The target is a protein whose binding site poses a mixed chemical problem. Its floor is a strand surface with broad nonpolar and aromatic patches, which would suit a greasy binder face. Around and between these patches lie charged and polar groups, which lose water when covered and need suitable partners in return. The question at each binder position is which of these two demands the side chain has to meet.

Binding effects were judged in silico, from the score a computational model gave each interface; the structures are computed predictions too, and nothing here was measured in a laboratory.

Target, an ester cyclase from unclassified Haladaptatus: MASKATRPLESNADIVRALWETGTYGDYSLVDQYVADDYVEHSAFESEPIRGRDGFRANIEEMRAAFSDIDLTIEDIFAAGDEVALRWRLNAKHTGDLRGIAPTNKPVEISGIEIDRFEDGKVVEAWNQFDSLGMLQQMGALPDEMGS

Starting binder, a 67-residue minibinder: SKLEFLLPELIAASKILKKLEKLMEEAGEDASEEERKKMKKLLEEIIEKIREILKKIAEEIRRRRER

Two binder helices covered the site. On helix 1, I16 lay against target residues I113, I115 and W127, K19 formed a salt bridge with E83, and E9 hydrogen-bonded around S132 despite the nearby like charge of D131. On helix 2, L42 and I46 met I113, while K49 hydrogen-bonded to S111. This was the first incumbent.

## Position 26

The replacement was E to I at position 26, on helix 1. The modelled interaction got stronger, and this design became the incumbent. E26 had made only slight contact with the target's A80 and G81, whereas I26 rested firmly against A80. A nonpolar side chain probably suits an alanine surface better than a charged one. K38 also gained a hydrogen bond to the backbone of I77.

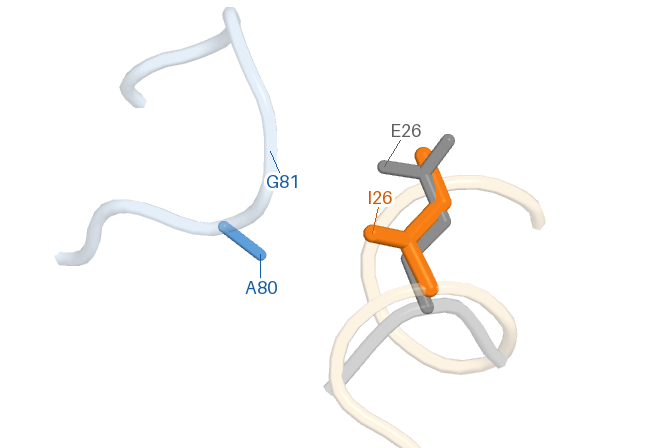
E to I at position 26, with the old side chain gray, the new one orange, and target residues A80 and G81 blue. The close-ups each come from a single predicted structure, whose polar contacts are dashed; a bond that most other predictions lack is treated as absent in the text.

## Position 16

Next came I to D at position 16, in the middle of helix 1. By the score this design was far inferior, so the incumbent stayed. I16 had covered I113, I115 and W127; D16 kept no steady target contact, and the whole binder was placed differently. The likely reason is that a negative charge is a poor match for this nonpolar patch.

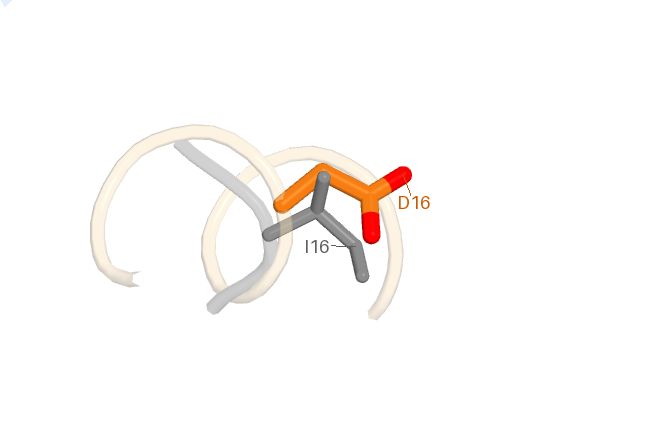
I to D at position 16, with the earlier binder laid onto the new pose and no target residue close enough to be drawn.

## Positions 6, 23, 41 and 42

Four replacements were made together: L to W at position 6, L to V at 23, K to D at 41 and L to I at 42. The modelled interaction became far weaker, and the incumbent was kept. Before the change, L6 touched L133, L23 reached F78, A80, E83 and I115, and L42 covered A85, R87 and I113; K41 sat near the like charge of R87. The model gave no reliable placement for the new design, so its contacts cannot be read and no single replacement can be blamed.

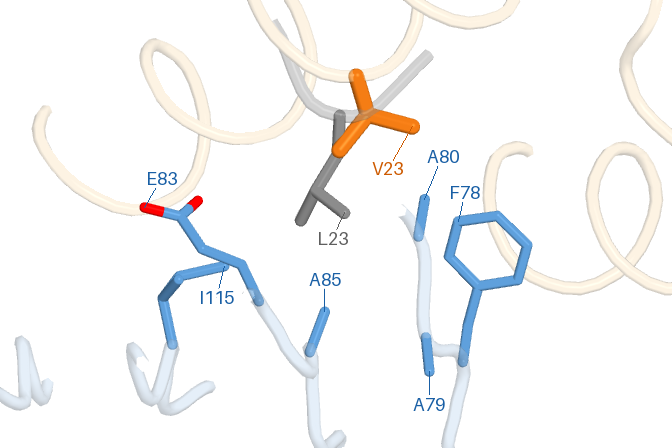
L to V at position 23, laid onto the earlier pose, with target residues F78, A79, A80, E83, A85 and I115.

## Position 49, K to Q

The replacement was K to Q at position 49, on helix 2. It was far inferior by the score, and the incumbent stood. K49 had hydrogen-bonded to both the side chain and the backbone of S111; Q49 only grazed S111, G112 and I113. Losing those bonds may explain much of the drop, though A12, K38 and E45 each lost a contact as well.

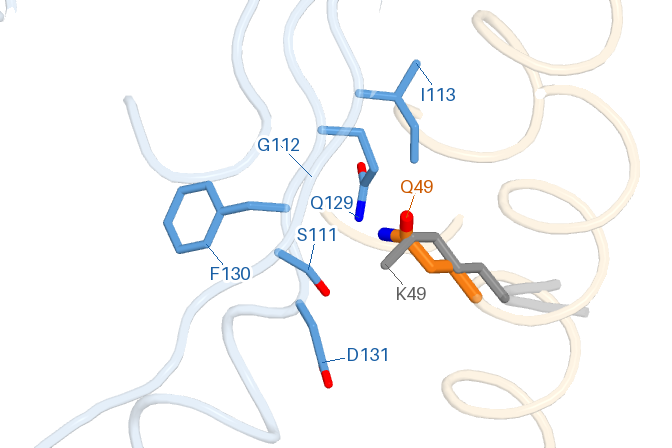
K to Q at position 49, with target residues S111, G112, I113, Q129, F130 and D131.

## Position 49, K to N

The same residue of the incumbent was then changed from K to N. The modelled interaction again got far weaker, leaving the incumbent in place. N49 held no steady contact, the binder shifted, and I16 lost its contact with I115. The shorter side chain probably could not replace K49's bonds to S111.

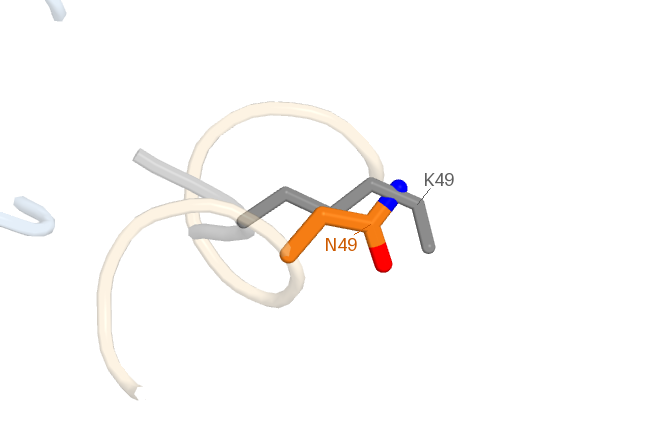
K to N at position 49, with the earlier binder laid onto the new pose and no target residue close enough to be drawn.

## Position 49, K to Y

This design carried K to Y at position 49. It was inferior by the score, though less severely than the Q and N designs, and was not carried forward. Y49 hydrogen-bonded to Q129 and lay against Q129 and D131, but the bonds to S111 were gone. The new aromatic contacts apparently did not repay that loss.

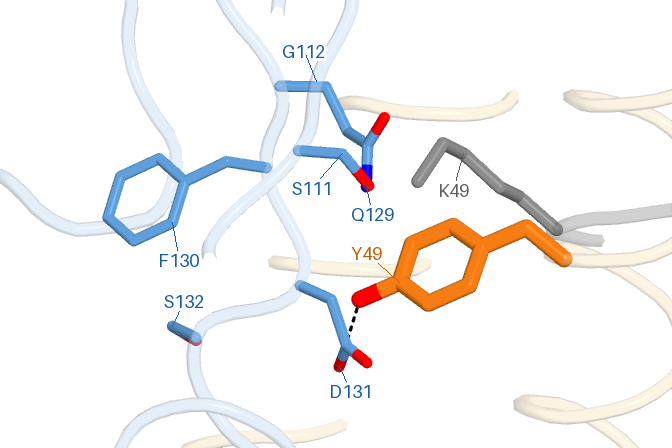
K to Y at position 49, with target residues S111, G112, Q129, F130, D131 and S132.

## Position 9

Here E was replaced by L at position 9, near the start of helix 1. The modelled interaction got far weaker, and the incumbent remained. E9 had hydrogen-bonded to S132; L9 made only faint contact with A44, Q129, F130, S132 and L133. A leucine side chain cannot hydrogen-bond, which probably left this polar spot unsatisfied.

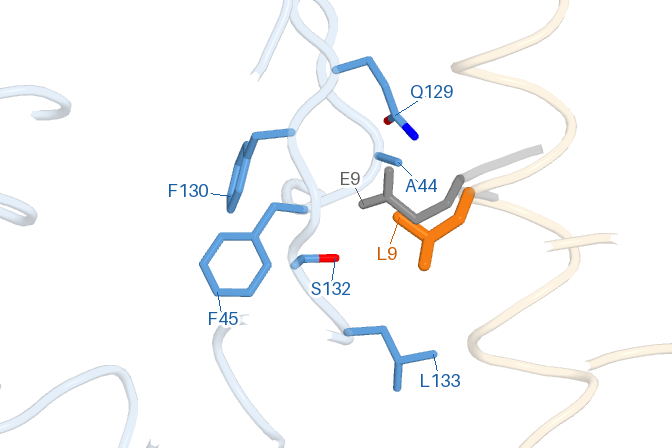
E to L at position 9, with target residues A44, F45, Q129, F130, S132 and L133.

## Position 26 again

The replacement was I to W at position 26. By the score it was inferior, so I26 was retained. W26 still lay against A80 and added G81, so the contacts alone do not explain the loss. The greater bulk of tryptophan may be awkward here.

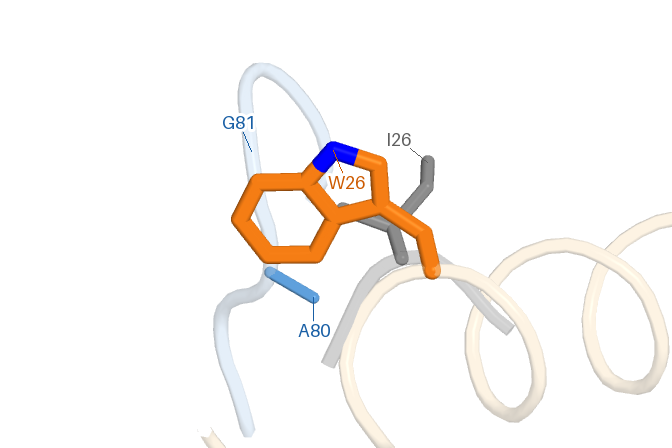
I to W at position 26, with target residues A80 and G81.

## Position 42

L to I at position 42, on helix 2, was now tried alone. The modelled interaction got stronger, and this design became the incumbent. I42 kept A85, R87 and I113 and added D76. Nearby, I16 gained N128 and Q129, while K38 lost its bond to I77. Leucine and isoleucine are similarly nonpolar, so the gain probably reflects shape rather than polarity.

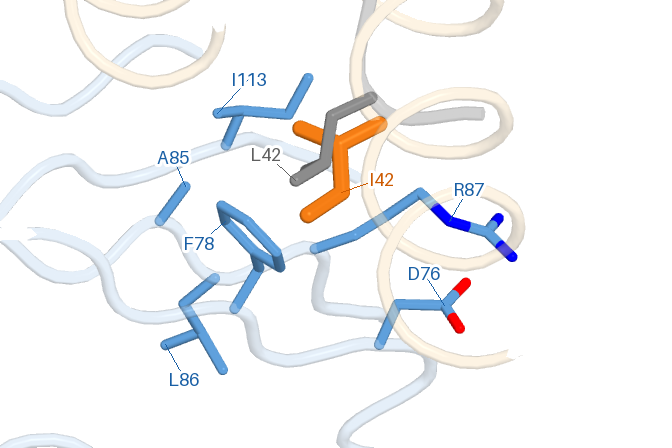
L to I at position 42, with target residues D76, F78, A85, L86, R87 and I113.

## Positions 9, 12, 39 and 63

This design combined E to K at position 9, A to Y at 12, M to Y at 39 and R to Q at 63. It proved far inferior by the score, and the incumbent stayed. The old side chains had bonded to S132 (E9), touched Q129 (A12) and F78 (M39), and formed a salt bridge with E145 (R63). The new placement was not reliable, so the fault cannot be assigned, even though K9 would have removed the like charge beside D131.

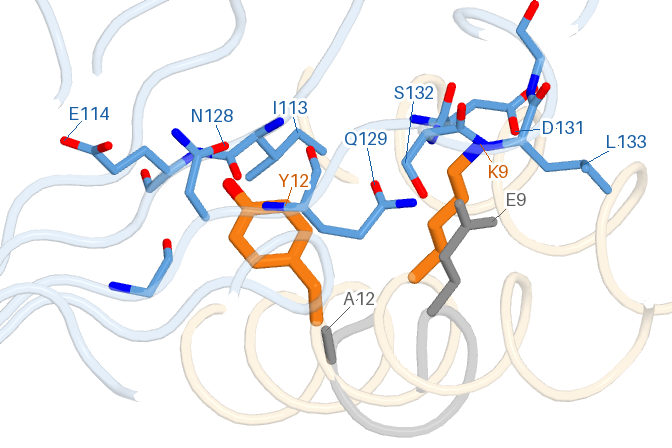
E to K at position 9 and A to Y at position 12, laid onto the earlier pose, with target residues including W127, Q129, D131, S132 and L133.

## Position 15, K to V

K was replaced by V at position 15, on helix 1. The modelled interaction was essentially unchanged, and the incumbent was kept. Both side chains lay against W127, so the positive charge seems to have added little.

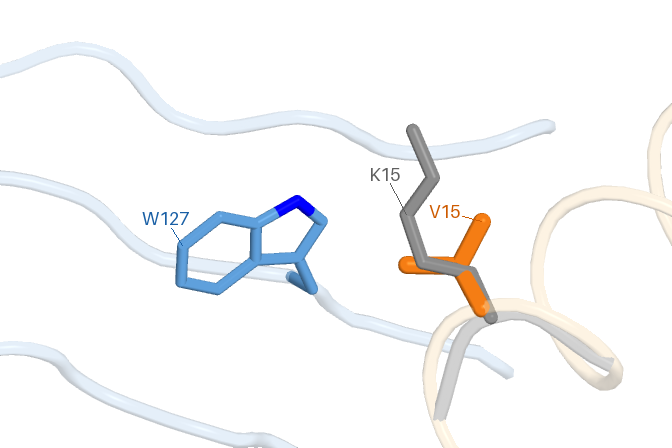
K to V at position 15, with target residue W127.

## Position 63

The replacement was R to S at position 63, late in helix 2. It scored level with the incumbent, which stayed. R63 had formed a salt bridge with E145, and S63 touched nothing steadily. That salt bridge therefore appears to have counted for little in the prediction.

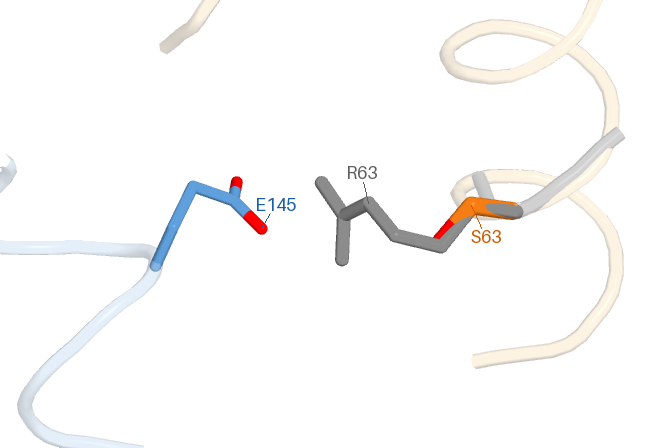
R to S at position 63, with target residue E145.

## Positions 9, 12, 23 and 49

Four replacements arrived together: E to Q at position 9, A to M at 12, L to M at 23 and K to Q at 49. The design was superior by the score and became the incumbent. Q9 kept a bond to S132, gained one to Q129, and no longer placed a negative charge by D131. M12 spread over H42, S43, W127 and Q129, and M23 over F78, A79, A80, E83, V84 and A85. Q49 gave up S111 for a bond to Q129, while E45 picked up a bond to S111 but lost its salt bridge with R87. Wider nonpolar cover may have helped, but the four shares were not separated.

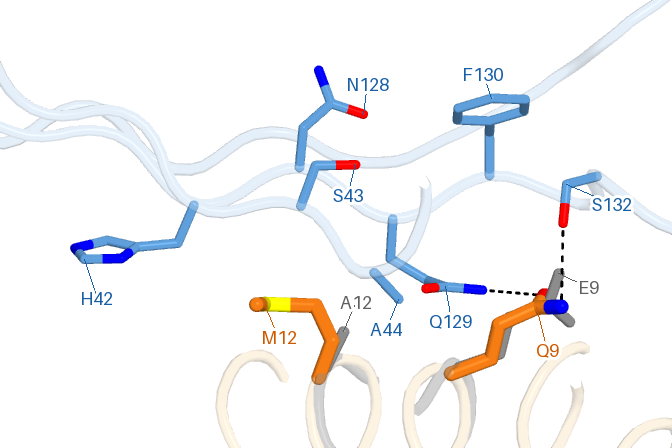
E to Q at position 9 and A to M at position 12, with target residues H42, S43, A44, N128, Q129, F130 and S132.

## Position 52

E became K at position 52, on helix 2. The modelled interaction held level, and the incumbent stayed. Neither side chain had a steady target contact, which fits the absence of any effect from reversing the charge.

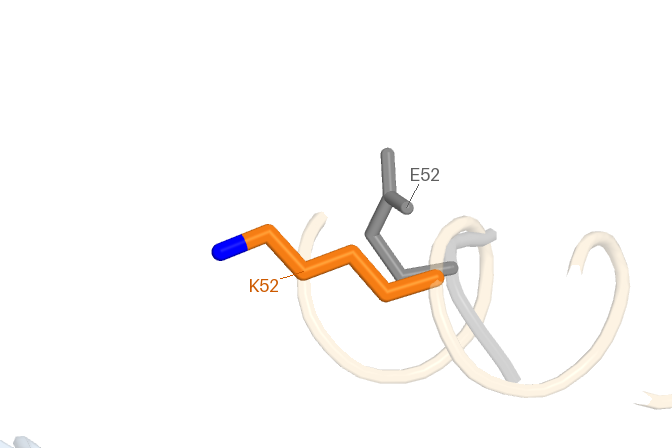
E to K at position 52, with no target residue close enough to be drawn.

## Position 39

M was replaced by A at position 39, on helix 2. By the score the two designs were about equal, and M39 was retained. The smaller A39 still met F78, and M24 moved onto F78 too, which may have made up for the lost bulk.

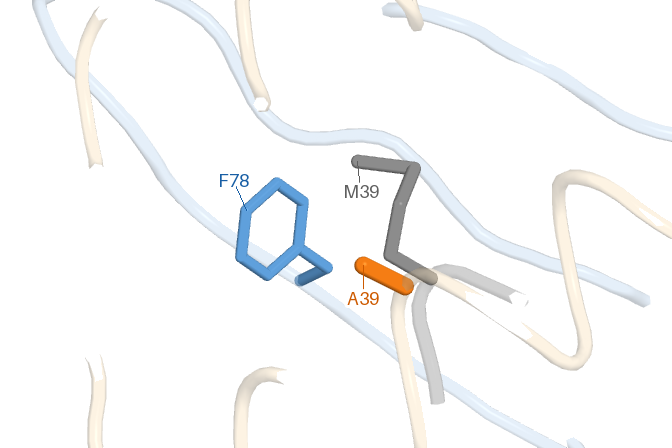
M to A at position 39, with target residue F78.

## Positions 8, 12, 39 and 56

This design joined P to K at position 8, M to Q at 12, M to A at 39 and K to E at 56. There was no clear change in the modelled interaction, so the incumbent was kept. K8 bonded to the backbone of E46. Q12 bonded to the backbone of H42 and N128 but gave up M12's contacts with W127 and Q129. A39 stayed on F78, and E56 touched L133. Polar gains may have balanced nonpolar losses, though individual effects could be hidden in the sum.

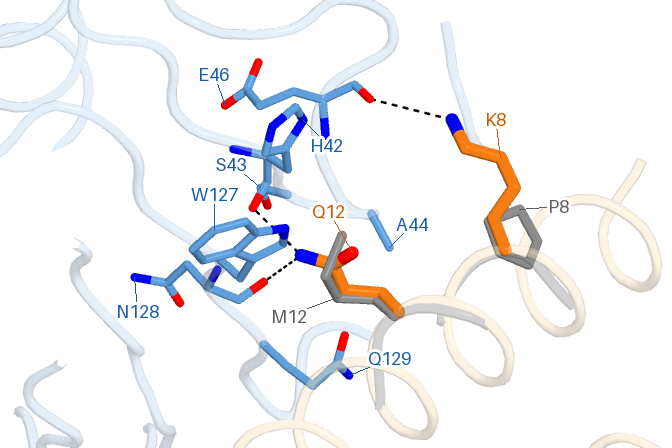
M to Q at position 12 and P to K at position 8, with target residues H42, S43, A44, E46, W127, N128 and Q129.

## Position 15, K to I

The replacement was K to I at position 15. It matched the incumbent by the score and was not carried forward. K15 had only skimmed W127, while I15 lay properly against it. As with V15, nonpolar contact here brought no predicted gain.

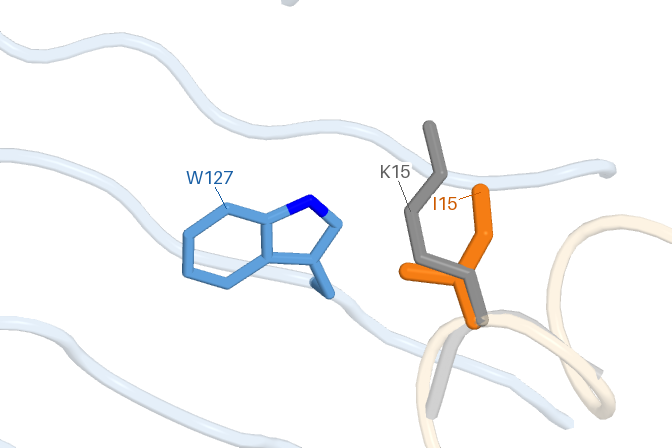
K to I at position 15, with target residue W127.

## Position 41

K was exchanged for R at position 41, on helix 2. The modelled interaction stayed about as strong, and the incumbent was kept. R41 formed a salt bridge with D76 but also brought its positive charge close to R87; these effects may have offset each other.

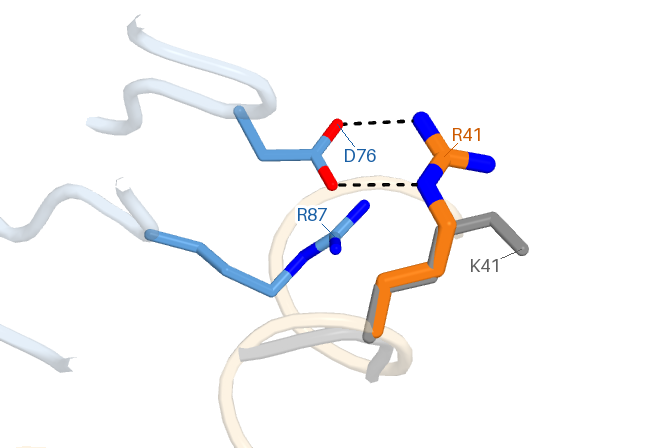
K to R at position 41, with target residues D76 and R87.

## Positions 2, 30, 41 and 49

The replacements were K to L at position 2, D to K at 30, K to R at 41 and Q to Y at 49. Once more the score was level, and the incumbent stayed. L2 moved from P143 to L142, K30 touched nothing, and R41 again paired with D76 near R87. Y49 bonded to Q129 and S132 and covered F130 and D131, but I16 and I46 both lost I113. Those losses may have cancelled the gains.

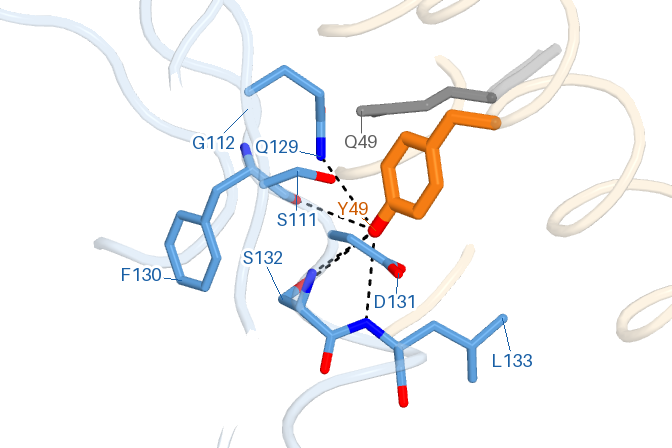
Q to Y at position 49, with target residues S111, G112, Q129, F130, D131, S132 and L133.

## The best design

The best design overall was the incumbent carrying I26, I42, Q9, M12, M23 and Q49. Its modelled interaction was far stronger than the starting binder's.

Final binder: SKLEFLLPQLIMASKILKKLEKMMEIAGEDASEEERKKMKKILEEIIEQIREILKKIAEEIRRRRER

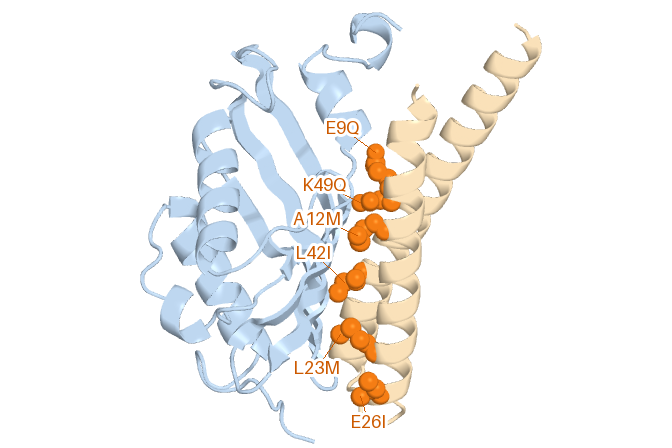
The whole final complex, with the target pale blue, the binder pale orange, and side chains that differ from the start shown as orange spheres.

## What this target wants from a binder

The predictions favor a nonpolar core on both helices. Position 16 should stay nonpolar against I113, I115 and W127, since aspartate there was predicted to be very costly. Position 26 favors a mid-sized nonpolar side chain against A80: isoleucine outscored both glutamate and tryptophan. Position 42 favors isoleucine over leucine. Methionines at 12 and 23 belong to the best design, but their separate worth is untested.

The polar rim needs partners. Position 9 should be able to hydrogen-bond with S132; leucine there was predicted to be far weaker, while glutamine scored well in company. Position 49 depends on its surroundings: replacing lysine alone weakened the predicted interaction every time, yet glutamine was accepted alongside changes at 9, 12 and 23, and tyrosine was later tolerated within another group.

Positions 15, 39, 41, 52 and 63 each accepted at least one replacement at no clear predicted cost, so they offer freedom for other needs. What to avoid, on these predictions, is a negative charge in the nonpolar center, excess bulk over A80, a greasy side chain beside S132, and the assumption that a new contact or salt bridge must improve binding.